Editing an antibody Fv against a DUF2007 domain-containing protein

The starting design was an antibody Fv that sat with both its heavy chain (HC) and light chain (LC) on a DUF2007 domain-containing protein from Chitinophagaceae. All structures here were computed rather than measured, so every binding effect drawn from them is a prediction.

Target, possibly one domain of the full protein: MKTSFSPEIITAVKNELAQLDLSTIEVDGVDMLPSQCYHFGLEPAHVLFNTNCPDTLKEKVESILSKYTQDDESSSQ

Starting design: VH: QVQLQQSRAELARPGASVKMSCKASGYTFTKYIMQWVKQRPGQALEWIGYIFPFNGEIKNNQKFKDKATLTADKSSSTAYMQLSSLTSDDSAVYYCARTDGEEVYWGQGTTLTVSS VL: DIVLTQSPAILSVTPGDSVSLSCRASQSVEKNLHWYQQRSHESPRLLITYGTTLQSGIPSRFSGNGSGTDFTLNINSVETEDFGMYFCQQLDGTPWTFGGGTKLEIK

Predicted starting complex, target first:
């Protein structure tokens, strides 16, 4: 998902993503921080997932971003 | 089931140091941060900081930076907090709490009394 | 530091009353706010996470709403076991500060 976020929304997204790093996840038998499995980029705001990122983490990250997109039919997908 | 067993009540003199413990069981100690919270009698909770045993990361409330030192021992699944240069203002109940941002599990608290 | 202001400081009610407790943040914390109950001589008990999510084992008479700077904890039909202290905590930025608390007491 790529979109143009205001500086305030970028801060909010980063803060929610940082909350995920309060615990580890297990990827292929190895414990790591959730932030090690994706990249949150700017300009425009977007997320790139590593190949072996767990689907449950992808869903959480996408759910966080979707809170801050426009609430219409295209954003609810 | 998650349990956090904190060390016994402490009685100390001003200027001394005390090190209290929080022993974790029922989960993998290194997978979650451990935070520490202060509560003086009849007063609000104050956040001291956390330690993440996974990588040793510490976040401190600046107010407690020179007062409280957080450590963790992975082999015993125990978090420690040392309080230095004690004053009567340090008399409080101190809690450890495990959190992942969504769930929070609390220890029973350790009461510290600092009296001259 | 983000300051959380809780009001009222003391709320005296009769069992069966419905009440609302306020927590106001000095800056937006989005939804990164938790509510706790603390009875005398006990550890805090988590009630609500992220402003609105009721925790497992917490009676449905508790609810939370709000985002940004203004948050409310609602207790519908207060029961005798509900008397005690209520605190909010923000997790938007360290230090993860607490509010000053609201004491819910029997009238």
């Amino acid at each position: 998902m790529k979109t143009s976020f205001s500086p305030e929304i970028i801060t909010a997204v980063k803060n929610e993503l940082a909350q995920l790093d309060l615990s580890t996840i297990e990827v292929d038998g190895v414990d790591m921080l959730p932030s090690q499995c994706y990249h949150f980029g700017l300009e425009p705001a977007h997320v790139l997932f590593n190949t072996n990122c767990p689907d449950t983490l992808k869903e959480k990250v996408e759910s966080i971003l979707s809170k801050y997109t426009q609430d219409d039919e295209s954003s609810s997908q | 089931q998650v349990q956090l067993q904190q060390s016994r009540a402490e009685l100390a003199r001003p200027g001394a140091s005390v090190k209290m413990s929080c022993k974790a069981s029922g989960y993998t100690f290194t997978k979650y941060i451990m935070q520490w919270v202060k509560q003086r009698p009849g007063q609000a909770l104050e956040w001291i900081g956390y330690i993440f045993p996974f990588n040793g990361e510490i976040k401190n409330n600046q107010k407690f930076k020179d007062k409280a030192t957080l450590t963790a021992d992975k082999s015993s699944s125990t978090a420690y907090m040392q309080l230095s240069s004690l004053t009567s203002d340090d008399s409080a109940v101190y809690y450890c709490a495990r959190t992942d941002g969504e769930e929070v599990y609390w220890g029973q608290g350790t009461t510290l009394t600092v009296s001259s | 530091d983000i300051v959380l202001t809780q009001s009222p400081a003391i709320l005296s009610v009769t069992p069966g009353d419905s009440v609302s407790l306020s927590c106001r943040a000095s800056q937006s914390v989005e939804k990164n706010l938790h509510w706790y109950q603390q009875r005398s001589h006990e550890s805090p008990r988590l009630l609500i996470t992220y402003g609105t999510t009721l925790q497992s084992g917490i009676p449905s008479r508790f609810s939370g709403n709000g985002s940004g700077t203004d948050f409310t904890l609602n207790i519908n039909s207060v029961e005798t076991e509900d008397f005690g202290m209520y605190f909010c905590q923000q997790l938007d930025g360290t230090p993860w500060t607490f509010g000053g608390g609201t004491k819910l007491e029997i009238k």

Numbering is sequential along each chain and follows no antibody scheme. HC Lys31 and Ile33 made backbone-to-backbone hydrogen bonds with a target loop, at Thr24 and Leu22 respectively, and the lysine also formed a salt bridge with target Asp31. HC Ile33, Tyr50 and Phe52 gathered with LC Trp96 around target Leu22, while HC Tyr32 lay against target Ser23 and HC Phe54 reached a neighbouring strand. On the helical part of the site, LC Glu30 rested on target Ala12, and LC Leu91 and Asp92 hydrogen-bonded to target Gln19 and Asn15 respectively. Each variant was compared with the parent sequence, meaning the best design up to that point.

1. With HC p.Gly101Asn in place, predicted binding fell. This CDR-H3 glycine had only grazed target Gln19 and Leu22, and the variant could not be placed reliably on the target. There may have been too little room for a side chain, or the loop may have needed glycine's backbone freedom. Glycine was kept.

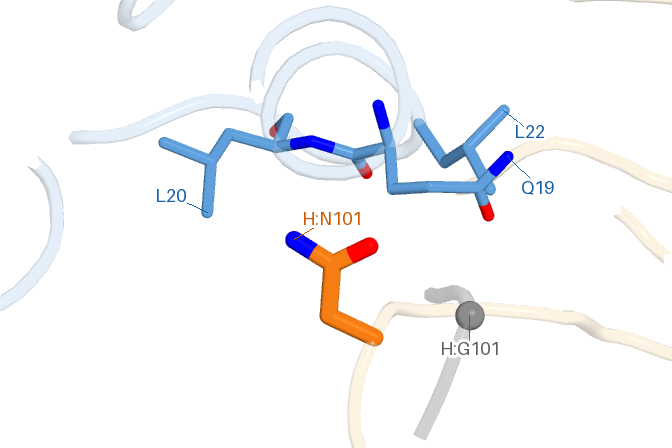
HC p.Gly101Asn laid onto the parent pose near target Gln19, Leu20 and Leu22, with the old side chain gray, the new one orange and target residues blue. Throughout, dashed lines are the polar contacts of just the one model drawn; the description keeps to bonds found in a majority of the models.

2. The HC p.Ile33Leu variant was a worse predicted binder than the parent sequence and was dropped. In CDR-H1, the isoleucine had held target Leu22 through both backbone hydrogen bonding and packing. Leucine gave no dependable complex. As the two side chains are isomers, the loss suggested that shape mattered here, perhaps because β-branching favours an extended backbone.

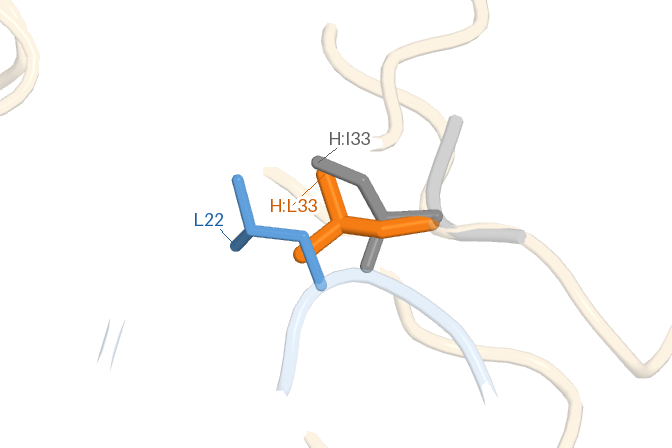
HC p.Ile33Leu beside target Leu22.

3. Set against the parent sequence, HC p.Lys31Asn was predicted to bind far worse. The CDR-H1 lysine had paired with target Asp31 while its backbone bonded to target Thr24. Asparagine is shorter and uncharged, so it could not supply the salt bridge. That was a plausible cause, although the variant's placement was too uncertain to inspect. Lysine stayed.

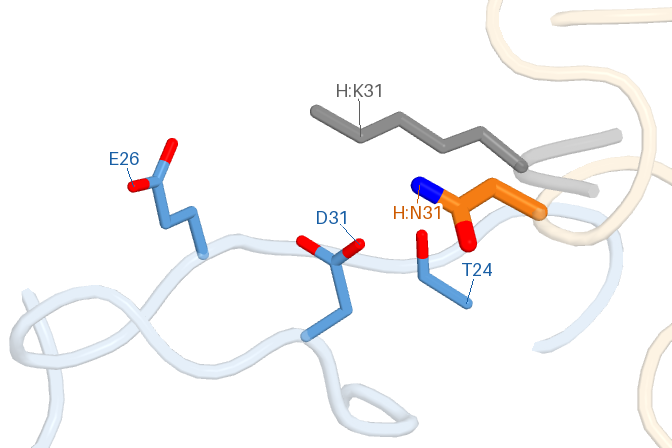
HC p.Lys31Asn laid onto the parent pose, with target Thr24, Glu26 and Asp31.

4. Per the model, LC p.Glu30Met probably left recognition of the target intact. Methionine at this CDR-L1 position kept the glutamate's contact with target Ala12 and also reached target Tyr68. Trading the charge for extra nonpolar contact brought no clear advantage, and the edit was not carried forward.

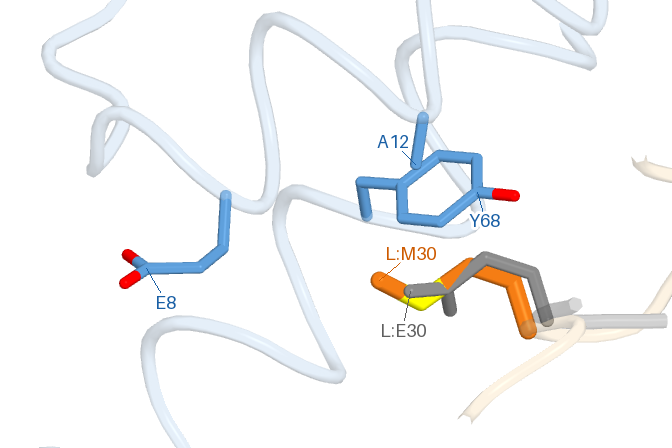
LC p.Glu30Met with target Glu8, Ala12 and Tyr68.

5. HC p.Phe52Ser was likely neutral for predicted binding, relative to the parent sequence. The CDR-H2 ring had covered target Leu22, Ser23, Thr24 and Leu33, whereas serine made no lasting contact, and LC Glu30 also came away from target Ala12. The contacts did not explain why losing so much packing cost so little. Phenylalanine was retained.

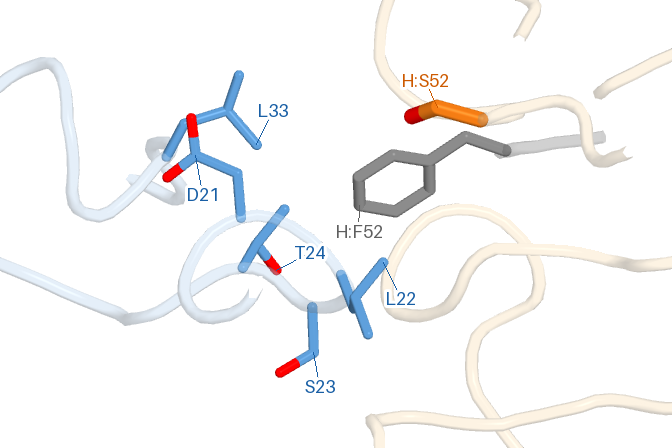
HC p.Phe52Ser with target Asp21, Leu22, Ser23, Thr24 and Leu33.

6. With HC p.Lys31Tyr in place, modelled binding dropped, and the edit was set aside. No trustworthy arrangement of the complex emerged. Tyrosine has length and a hydrogen-bonding hydroxyl but no positive charge, so it presumably could not replace lysine opposite target Asp31.

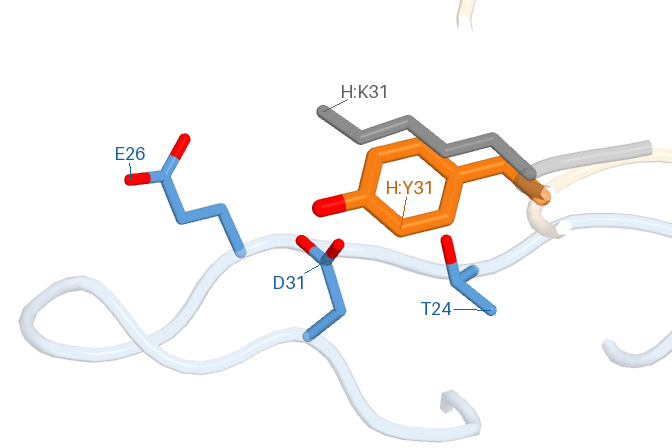
HC p.Lys31Tyr laid onto the parent pose, with target Thr24, Glu26 and Asp31.

7. The HC p.Lys31Leu variant was computed to be a far worse binder than the parent sequence. Its position on the target was unresolved. Leucine mimics the aliphatic part of lysine while lacking the amine that met target Asp31, which again pointed to the charged tip as the useful part. The edit was discarded.

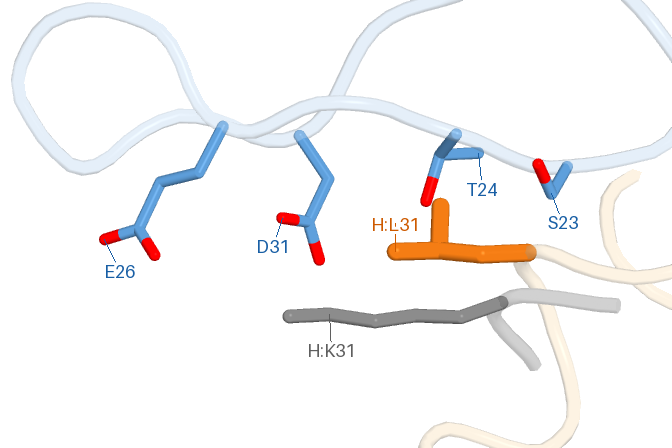
HC p.Lys31Leu laid onto the parent pose, with target Ser23, Thr24, Glu26 and Asp31.

8. When HC p.Ile33Trp was compared with the parent sequence, its predicted binding was judged far worse. The isoleucine's hold on target Leu22 gave way to no well-defined binding mode. An indole was probably too bulky for a site where even leucine had fared poorly, and isoleucine remained.

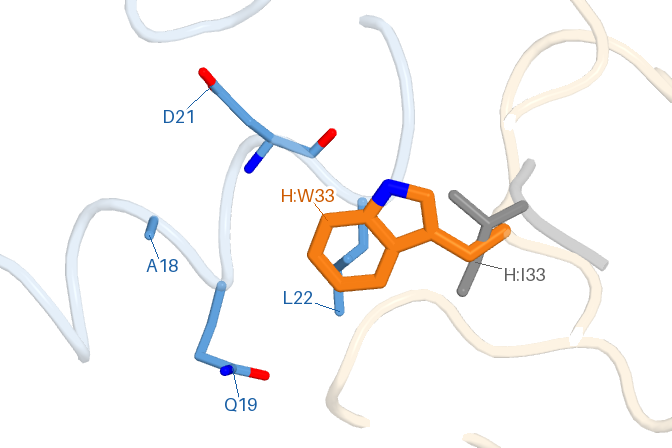
HC p.Ile33Trp laid onto the parent pose, with target Ala18, Gln19, Asp21 and Leu22.

9. In the model, LC p.Glu30Trp probably preserved recognition of the target. Where glutamate had met target Ala12, tryptophan spread across target Ile9, Ala12 and Tyr68. As with methionine, a broader hydrophobic footprint at this position brought no evident gain, so the parent sequence stood.

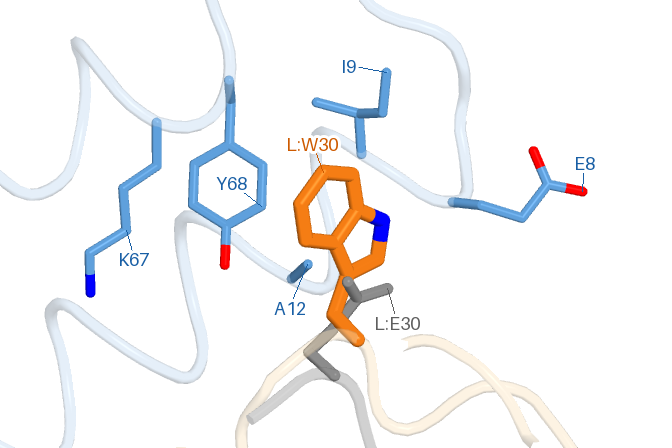
LC p.Glu30Trp with target Glu8, Ile9, Ala12, Lys67 and Tyr68.

10. Relative to the parent sequence, LC p.Leu91Arg was likely beneficial for predicted binding. The CDR-L3 leucine had engaged target Gln19 through a backbone hydrogen bond. Arginine both hydrogen-bonded to that glutamine and lay against it, and elsewhere LC Lys31 came into contact with target Lys67. A long side chain ending in hydrogen-bond donors seemed well suited to the glutamine amide. This variant became the parent sequence.

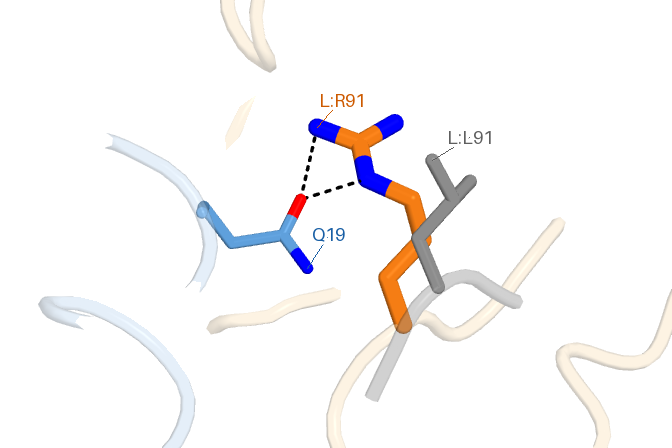
LC p.Leu91Arg beside target Gln19.

11. With HC p.Glu102Asp in place, computed binding stayed level. Neither acid made a persistent contact with the target from this CDR-H3 position, so shortening the side chain by a methylene apparently had little to disturb in this background. Glutamate was kept.

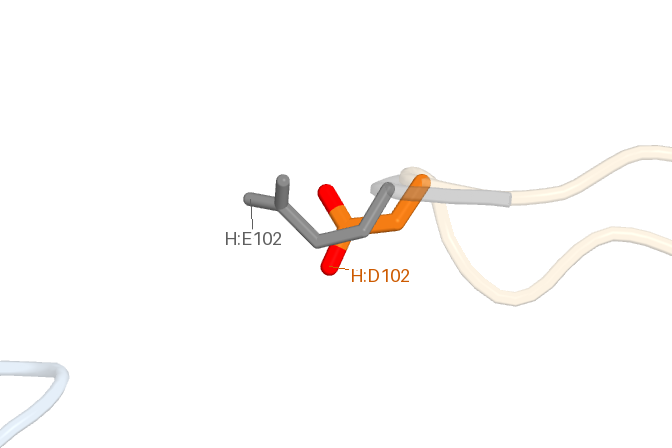
HC p.Glu102Asp, with no target residue near enough to be drawn.

12. The HC p.Tyr50Val variant was a poorer predicted binder than the parent sequence and went no further. The CDR-H2 tyrosine had formed part of the wall around target Leu22. Valine is hydrophobic but much shorter and may have left a gap there, though the modelled complex was too uncertain to confirm it.

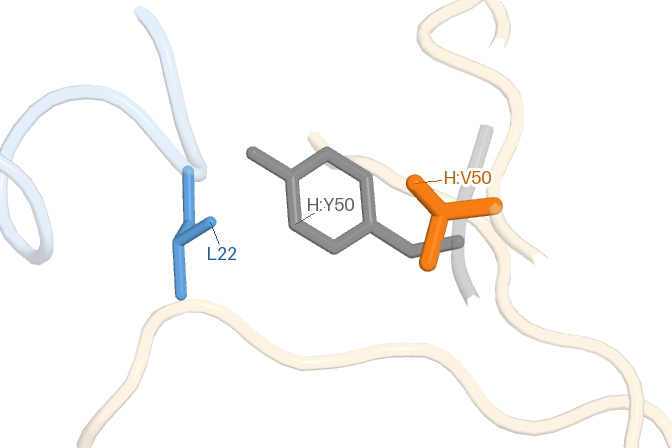
HC p.Tyr50Val beside target Leu22.

13. HC p.Lys31Tyr was assessed again, now against the parent sequence carrying LC Arg91, and was predicted to bind far worse. Once more the charge facing target Asp31 was removed and no reliable placement was found. The LC arginine evidently did not make that salt bridge dispensable, and lysine was retained.

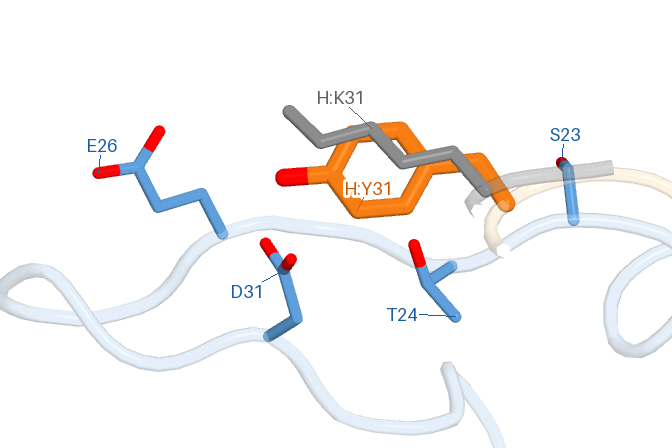
HC p.Lys31Tyr laid onto the parent pose, with target Ser23, Thr24, Glu26 and Asp31.

14. Per the model, HC p.Phe54Leu probably impaired recognition of the target. In the parent sequence this CDR-H2 ring lay across target Thr24, Asp31 and Leu33, while the variant had no convincing fit. A broad, flat ring may have covered this mixed polar and nonpolar patch better than a branched side chain could. Phenylalanine stayed.

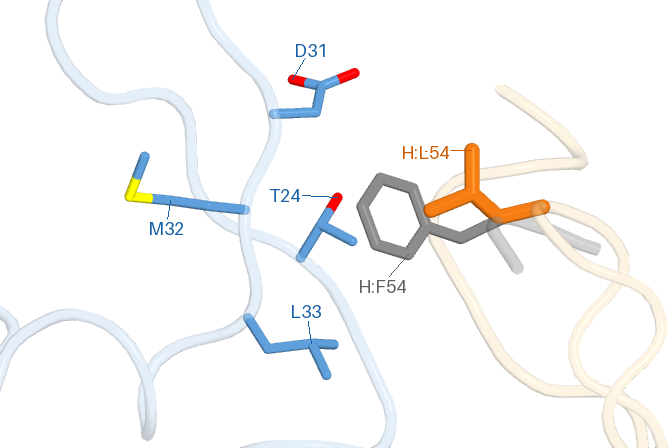
HC p.Phe54Leu with target Thr24, Asp31, Met32 and Leu33.

15. LC p.Asp92Tyr was expected to be neutral for binding, relative to the parent sequence. Tyrosine kept the CDR-L3 backbone hydrogen bond to target Asn15 and added packing against target Ala12 and Asn15. Meanwhile, LC Lys31 lost its contact with target Lys67, and LC Arg91 no longer lay against target Gln19. Gains and losses may have cancelled, and the edit was not adopted.

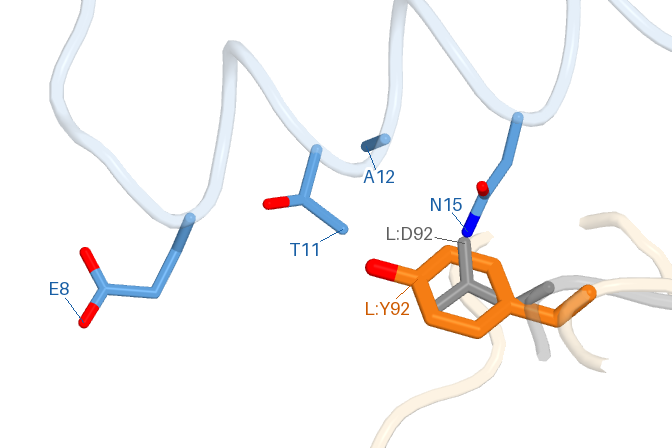
LC p.Asp92Tyr with target Glu8, Thr11, Ala12 and Asn15.

16. With LC p.Glu30Gly in place, predicted binding rose sharply. The glutamate had by now been resting on target Ala12 and Tyr68, which glycine only brushed. The new contacts came from neighbours: LC Ser28 hydrogen-bonded to target Glu8, LC Lys31 made a backbone hydrogen bond to target Tyr68, and LC Asp92 settled against target Asn15. Charge removal alone was an unlikely explanation, since methionine and tryptophan had also removed it without benefit. More plausibly, glycine's small size or flexibility let CDR-L1 seat closer to the helical surface. The edit was carried forward.

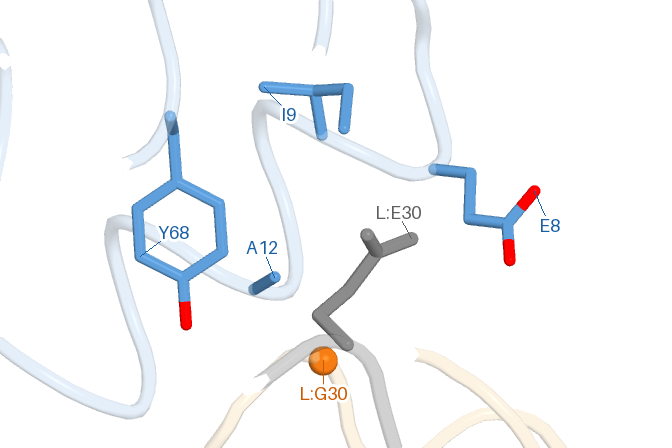
LC p.Glu30Gly with target Glu8, Ile9, Ala12 and Tyr68.

17. The HC p.Asp100Ser variant was a better predicted binder than the parent sequence and was kept. Both CDR-H3 residues merely skimmed target Gln19, Leu22 and Ser23, so direct contacts did not explain the gain. Elsewhere, HC Glu102 formed a salt bridge with target Lys60, and LC Tyr50 met target Gln19. Serine may have let the loop rearrange, or eased repulsion from a target that is acidic overall.

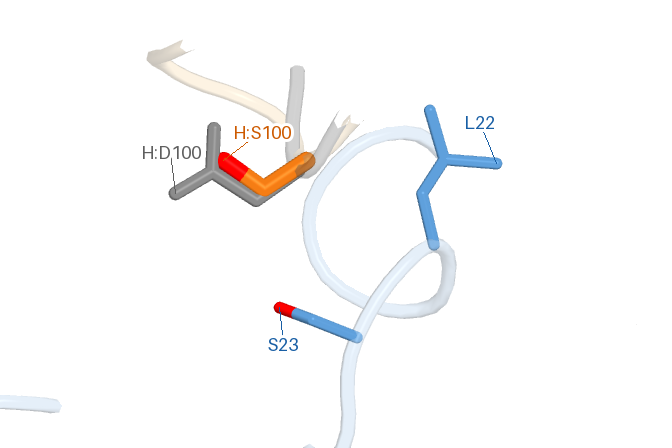
HC p.Asp100Ser with target Leu22 and Ser23.

The best design overall combined LC p.Leu91Arg, LC p.Glu30Gly and HC p.Asp100Ser. Its interface was modelled with confidence, and it was predicted to bind far better than the starting design.

Final design: VH: QVQLQQSRAELARPGASVKMSCKASGYTFTKYIMQWVKQRPGQALEWIGYIFPFNGEIKNNQKFKDKATLTADKSSSTAYMQLSSLTSDDSAVYYCARTSGEEVYWGQGTTLTVSS VL: DIVLTQSPAILSVTPGDSVSLSCRASQSVGKNLHWYQQRSHESPRLLITYGTTLQSGIPSRFSGNGSGTDFTLNINSVETEDFGMYFCQQRDGTPWTFGGGTKLEIK

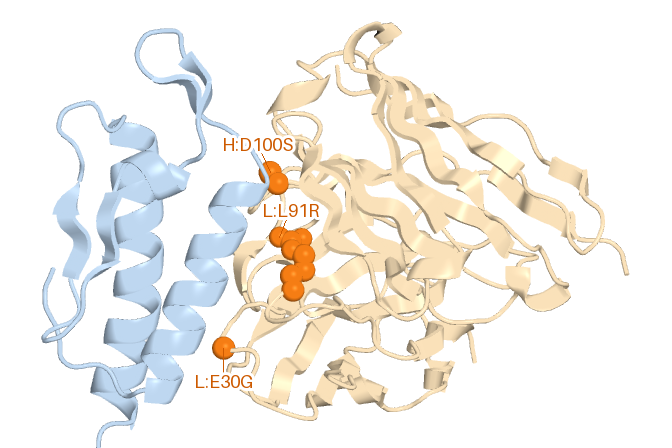
The whole final complex, with the target pale blue, the binder pale orange and the side chains that differ from the start as orange spheres.

On the HC side, the predictions favoured preserving the grip on the target loop from Leu22 to Thr24 and the strands beside it. That meant lysine at HC position 31, which in the final design bridged to both target Glu26 and Asp31, β-branched isoleucine at HC position 33, and aromatic rings at HC positions 50 and 54. In CDR-H3 they favoured glycine at position 101 and a small, neutral serine at position 100, with HC Glu102 reaching target Lys60. HC Phe52 tolerated serine despite its broad footprint, so contacts alone were a poor guide to importance.

On the LC side, they favoured a long hydrogen-bond donor, arginine, at position 91 facing target Gln19, and glycine at position 30. In the final design the flanking residues held the helical surface, LC Ser28 at target Glu8 and LC Lys31 at target Lys67, Tyr68 and Asp71. Extra bulk at LC positions 30 and 92 offered no predicted benefit. The changes to avoid, on these predictions, were removing the charge of HC Lys31, reshaping or enlarging HC Ile33, replacing HC Tyr50 or Phe54 with smaller aliphatic residues, and putting asparagine in place of HC Gly101.